Biochemist: The target is a hemerythrin domain-containing protein from unclassified Roseateles.

Target sequence: MSSIRFSPPPTTPLQPGGSYAAPFELLAACHERVVRSLDLLERLLVHLERQGGVADATARDAAADVRRYFGLAAPLHHQDEERHLFPALEAGGDAAAAALCTRLREQHREMAELWGPLDAALAALDDLPRLRRLTARFLVLQRGHLRSEDEGLFPAAAALLDAQAQRAMGLEMAARRGLELTGSAAPGSR

Starting minibinder: KVVVAMKDLPKALEKALKEMEKIVKEHGEGGKLYEASKTLEPLDAFAMLFVFMVDEGIDVEEVLKQ

Folding the sequences together gives this model.
């Protein structure tokens, strides 16, 4: 594949209310993807129950999709928040915002710890009672976490990050996922 | 890994965006992101759609071979 090459972005002032809320639209889409993966996990349990706890190709495919998302994409999403959103709230001097970030960081840690055993259970698909117990814990944690971010973190961070910061965030998110920009940039680009 | 050279706009980026848009418009919440991307500068739109596609598990390099 030939490189896709283009000039540095223009320096035109950003428009109010608009074009540089794009990282938050993207974060919201990521949360919708989380919801779909949690729903798929629930459907997997229903399917396994109907199959008497015996995995088939359908169950293995659903498990693989859930494992790909939470093993690969979800950690990147947590880094998006930890690198760009939490620091903005923590620097703002609002004690409630800082406390929210402390709770959300702990929840990211709890989710990572719970994911290990759940990932192994999804790889094996040979212990439906265990998978059910781990999933119940995971769903409660994930859904409560998403609500806190949608209702608290995202609105607060969007109010604190100016358009230039949001643009830089979007480019960093892409870079961390494998987008490489080559060639010279305009002065002031980094 | 997708490599974008900063000097080869706008034709290369316009083509890449059209290929990504074909996929994104009908994938999950992609339609909303496509609409949001229309107000962005081309690099920013590309970056946003790229992140979305990677997170969805779409092979961006394969899409851009079109």
């Amino acid at each position: 594949m030939s490189s896709i090459r283009f000039s540095p972005p223009p320096t035109t002032p950003l428009q109010p209310g608009g074009s540089y809320a794009a990282p938050f639209e993207l974060l919201a889409a990521c949360h919708e993807r989380v919801v779909r993966s949690l729903d798929l996990l629930e459907r997997l349990l229903v399917h396994l129950e109907r199959q008497g706890g015996v995995a088939d190709a359908t169950a293995r495919d659903a498990a693989a999709d859930v494992r790909r998302y939470f093993g690969l994409a979800a950690p990147l999403h947590h880094q998006d928040e930890e690198r760009h959103l939490f620091p903005a709230l923590e620097a703002g001097g609002d004690a409630a915002a800082a406390a929210l970030c402390t709770r959300l960081r702990e929840q990211h840690r709890e989710m990572a710890e719970l994911w290990g055993p759940l990932d192994a259970a999804l790889a094996a698909l040979d212990d439906l009672p265990r998978l059910r117990r781990l999933t119940a814990r995971f769903l409660v944690l994930q859904r409560g976490h998403l609500r806190s971010e949608d209702e608290g973190l995202f609105p607060a961070a969007a109010a604190l990050l100016d358009a230039q910061a949001q643009r830089a965030m979007g480019l960093e998110m892409a870079a961390r996922r494998g987008l490489e920009l080559t060639g010279s940039a305009a002065p002031g680009s980094r | 890994k997708v490599v974008v050279a900063m000097k080869d706009l706008p034709k290369a980026l316009e083509k890449a965006l059209k290929e990504m848009e074909k996929i994104v418009k009908e994938h999950g919440e992609g339609g909303k992101l496509y609409e949001a991307s229309k107000t962005l500068e081309p690099l920013d739109a590309f970056a946003m759609l790229f992140v979305f596609m990677v997170d969805e598990g779409i092979d961006v390099e394969e899409v851009l071979k079109q």

Structural biologist: None of these binders was made or tested; all structures and binding effects are predictions.

Biochemist: What does A47V/F50Y do to the binder?

Structural biologist: In helix 3, A47 grazes target G170, L171, A174 and L179, while F50 rests against target A174 and R177 through L179. The pair is predicted to strengthen binding and becomes the template for subsequent designs. V47 settles against target G170 and L171, probably filling space better, and Y50 hydrogen-bonds to the target backbone at R177 and L179.

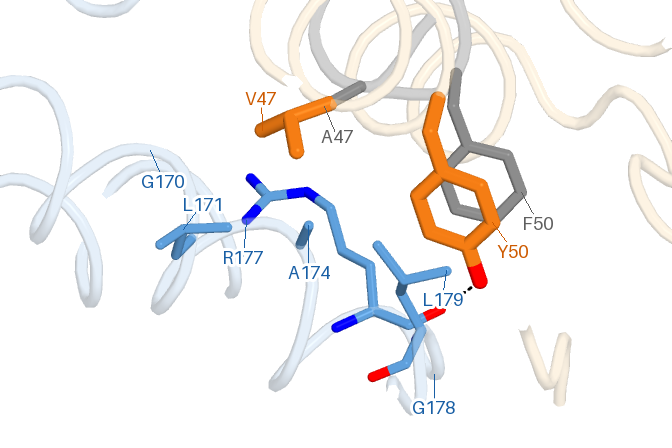
A47V/F50Y near target G170, L171, R177 and L179, with old side chains gray, new ones orange and target residues blue. Only one of the repeated predictions is pictured each time, with dashes for its possible hydrogen bonds; the description keeps to bonds found in a majority of the models.

Biochemist: What about V4S/K38R?

Structural biologist: Strand residue V4 pairs its backbone with target E180 and T182; K38, in helix 2, has no lasting contact. Predicted binding is essentially unchanged, so the template stays. The binder shifts, and both S4 and V2 lose their backbone pairing, at surprisingly little cost.

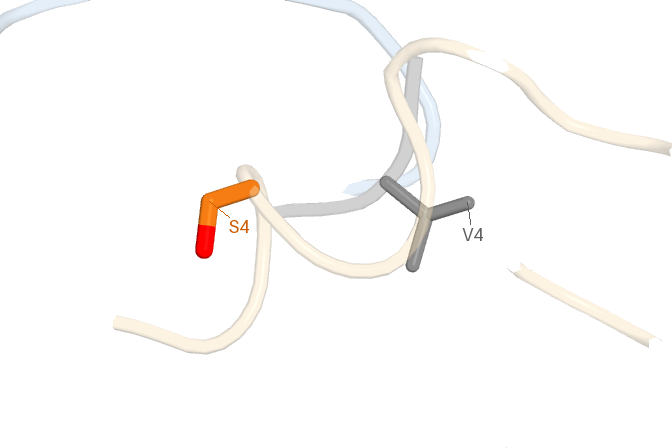
V4S, with the old binder overlaid on the new pose.

Biochemist: And K32A/V51F?

Structural biologist: K32 in helix 2 forms a salt bridge with target E32, and V51 in helix 3 nestles among target L26, M173, A174 and R177. This design is predicted to bind far worse. The bridge disappears, the binder moves, and F51 loses target A174. Crowding by the ring or the lost charge could be responsible.

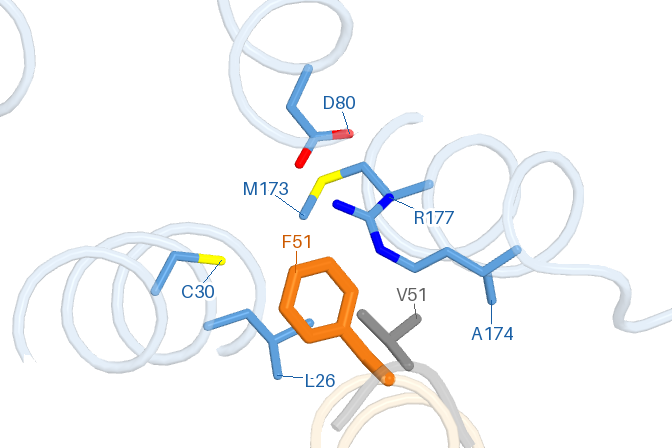
V51F among target L26, M173, A174 and R177.

Biochemist: How does L9Y/D55Y fare?

Structural biologist: L9 in helix 1 has no stable partner; D55 in helix 3 touches target A73 and bridges to R177. Predicted binding is reduced. Y9 stays unengaged, Y55 moves against target L26 and C30, and binder E29 loses its bridge to target R36. The bulky ring may fit poorly at 55.

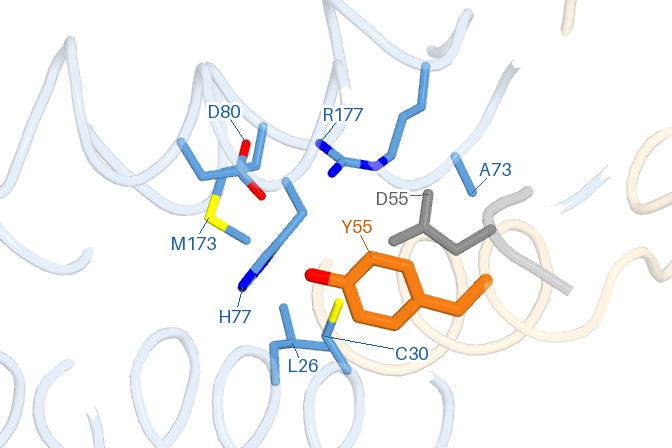
D55Y near target L26, C30, A73 and R177.

Biochemist: What happens with E35N/L40S?

Structural biologist: E35 in helix 2 makes no persistent contact, and loop residue L40 brushes target A22. The calculation disfavors the pair. Neither new residue engages the target, and the binder shifts, parting its M48 from target L26. Leucine may help position the loop.

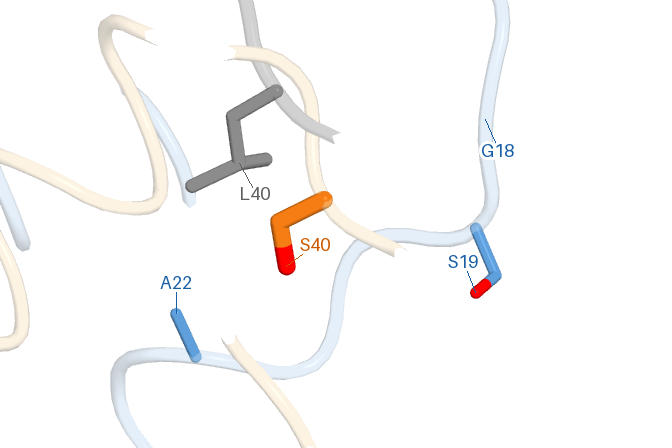
L40S beside target G18, S19 and A22.

Biochemist: And K1R/V51Y?

Structural biologist: Terminal K1 skims target G178, while V51 occupies the patch around target L26 and M173. This is expected to be a much weaker binder. No reliable pose emerges. Both aromatic substitutions at 51 suggest limited room, although neither comes alone.

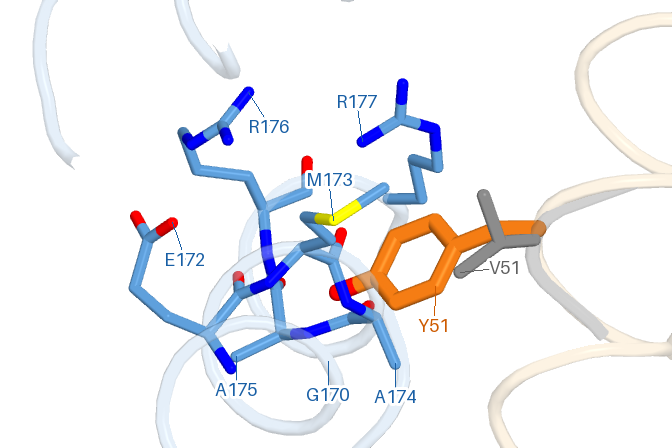
V51Y overlaid on the earlier pose, near target M173, A174 and R177.

Biochemist: What does A5G/D55E give?

Structural biologist: Strand residue A5 lightly touches target T182, and D55 bridges to target R177. The pair is predicted to weaken binding greatly. G5 pairs with the target backbone at I4 and R5; E55 keeps the bridge but trades target A73 for C30. Binder E29 again loses its bridge. Glycine may loosen the strand, or glutamate may place its charge awkwardly.

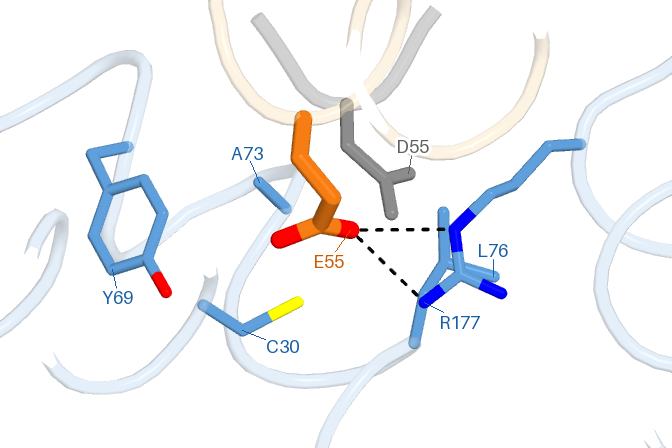
D55E near target C30, A73 and R177.

Biochemist: How about E35M/G57T?

Structural biologist: Neither E35 nor loop residue G57 holds a target contact. Predicted binding is sharply reduced, and the binder's placement becomes uncertain. Contacts don't explain this; perhaps the turn after helix 3 needs glycine's backbone freedom.

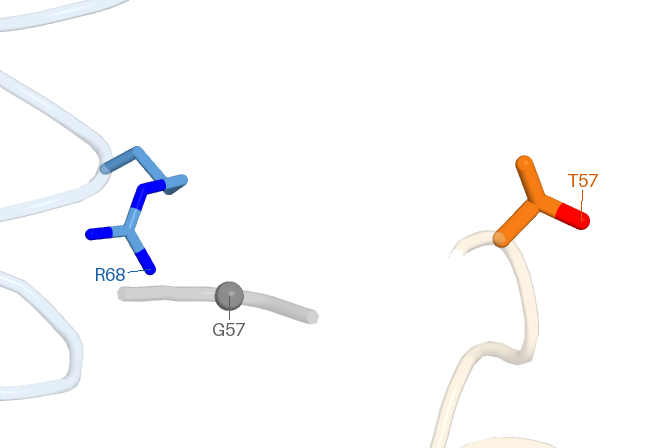
G57T overlaid on the earlier pose, near target R68.

Biochemist: And L33D/D55A?

Structural biologist: L33 in helix 2 lies against target E25, L26 and A29, and D55 meets target A73 and R177. The design is predicted to bind about as well, and the template stands. In a shifted pose, D33 approaches the like-charged target E25, A55 makes a backbone hydrogen bond to target R33, and binder L43 gains target L171. These gains may offset the losses.

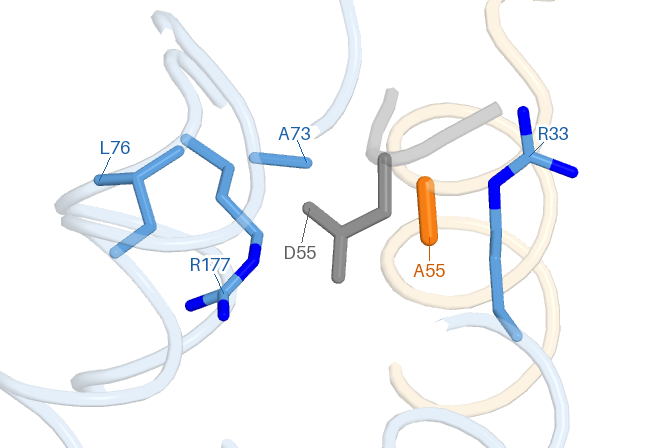
D55A near target R33, A73 and R177.

Biochemist: What comes of M6R/K7R?

Structural biologist: In helix 1, M6 touches target G183 and pairs with T182, while K7 has no regular partner. Predicted binding is about the same, so neither is kept. R6 retains the pairing and touches target L181; R7 reaches target S184. A backbone bond plausibly accommodates either side chain.

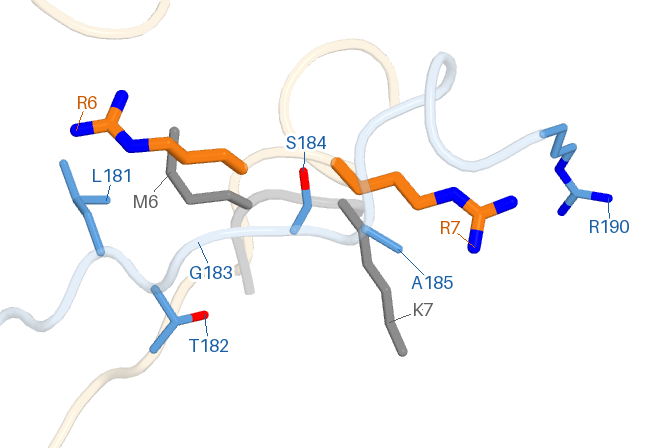
M6R/K7R alongside target L181 through A185.

Biochemist: What about E35D/Y50F?

Structural biologist: E35 lacks a steady partner, and Y50 hydrogen-bonds to the target backbone at R177 and L179. The calculation shows no real preference, so Y50 stays. F50 keeps the packing without those bonds, suggesting that the ring matters more than the hydroxyl and that V47 may explain the earlier gain.

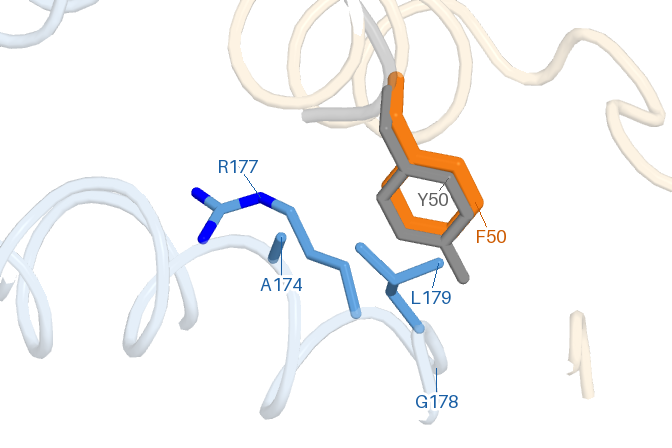
Y50F against target A174, R177, G178 and L179.

Biochemist: And V4S/E29N?

Structural biologist: V4 pairs with target E180 and T182; loop residue E29 bridges to target R36 but sits near the like-charged E32. Predicted binding is effectively unchanged, as is the template. S4 pairs with target I4 instead, binder V2 loses its pairing, and N29 hydrogen-bonds to target E32. The exchanges may cancel out.

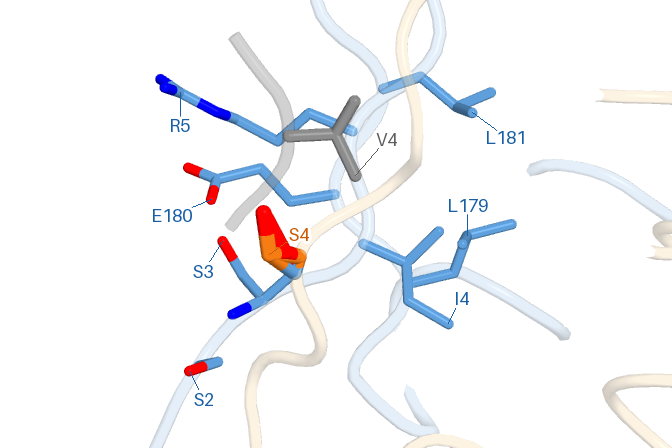
V4S near target S3, I4, E180 and L181.

Biochemist: How does E35D/P42L do?

Structural biologist: Neither E35 nor P42, early in helix 3, consistently touches the target. The pair is strongly disfavored by the calculation, with no dependable pose. Since E35D is tolerated alongside Y50F, suspicion falls on losing proline, which may set the start of the helix.

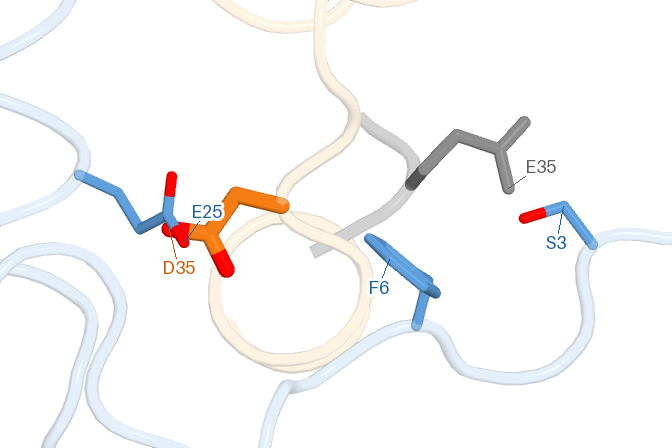
E35D overlaid on the earlier pose, with target S3, F6 and E25.

Biochemist: What about H27N/M48Y?

Structural biologist: H27 in helix 1 has no lasting contact, and M48 in helix 3 lies on target A22 and L26. Predicted binding is improved, and this becomes the template. Y48 keeps those partners and adds target P23 and G170, while N27 only grazes target R36. The binder shifts, letting its G30 backbone hydrogen-bond to target E32. The broader ring probably covers this patch better, though its effect isn't isolated.

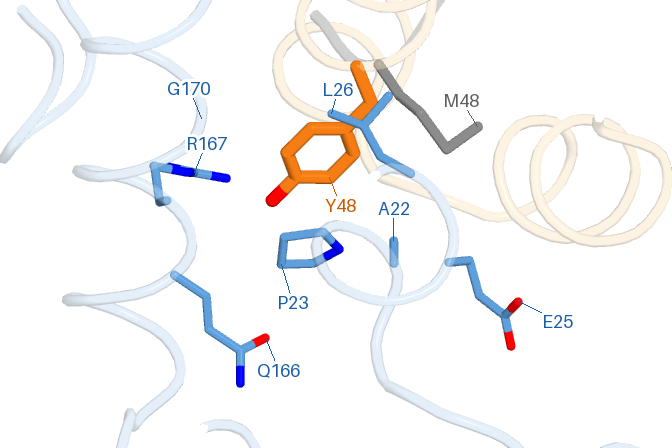
M48Y near target A22, P23, L26 and G170.

Biochemist: And D44T/D55N?

Structural biologist: These helix 3 aspartates bridge to target R167 and R177, respectively; D55 also lies near target D80. Predicted binding holds roughly level, so both aspartates stay. T44 just reaches R167, and N55 hydrogen-bonds to R177. Relieving repulsion from D80 may compensate for the lost bridges.

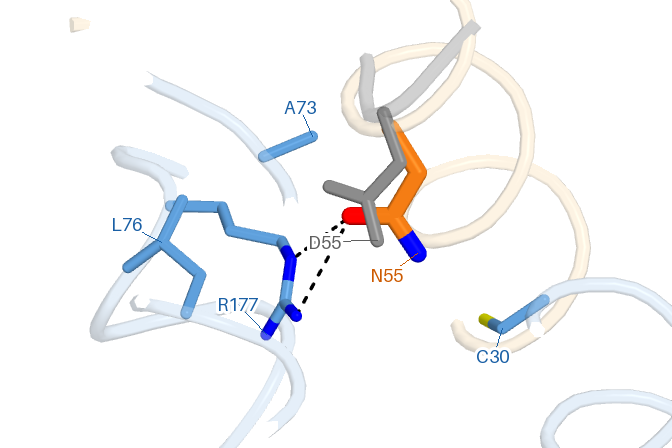
D55N near target C30, A73, L76 and R177.

Biochemist: What does V54I/D55Q do?

Structural biologist: Both helix 3 residues contact target R177. The design is expected to bind similarly and isn't adopted. I54 still rests on R177, while Q55 hydrogen-bonds to it and to the backbone of target A73. A neutral amide apparently can stand in for the charge.

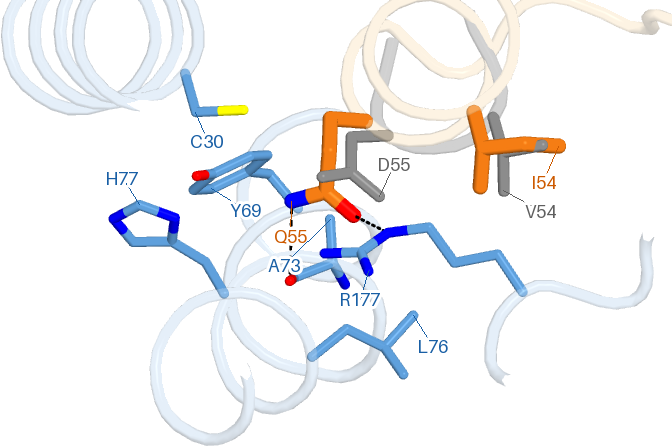
V54I/D55Q near target C30, A73 and R177.

Biochemist: Which design is best overall?

Structural biologist: The one carrying H27N/A47V/M48Y/F50Y. It is predicted to bind far better than the start, with a confidently modelled interface.

Its sequence: KVVVAMKDLPKALEKALKEMEKIVKENGEGGKLYEASKTLEPLDAFVYLYVFMVDEGIDVEEVLKQ

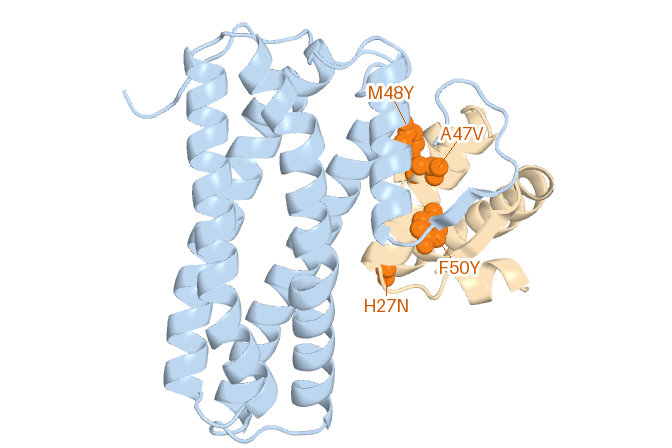
The final complex, with the target pale blue, the binder pale orange and substituted side chains as orange spheres.

Biochemist: What does this target want from a binder?

Structural biologist: The predictions favor a hydrophobic face on helix 3: valine at 47 against target G170 and L171, tyrosine at 48 over target A22, P23 and L26, an aromatic ring at 50 beside target L179, and compact valine at 51. Binder V2, V4 and M6 add backbone bonds to target G178, E180 and T182, though that pairing can rearrange. Binder E29, D44, D55 and E56 meet target arginines, but neutral polar residues are tolerated at 29, 44 and 55.

The warnings come from paired substitutions, so they are tentative. The predictions favor avoiding aromatics at binder positions 51 and 55, avoiding A5G/D55E, and keeping L40, P42 and G57, which may shape the binder while contributing little direct contact.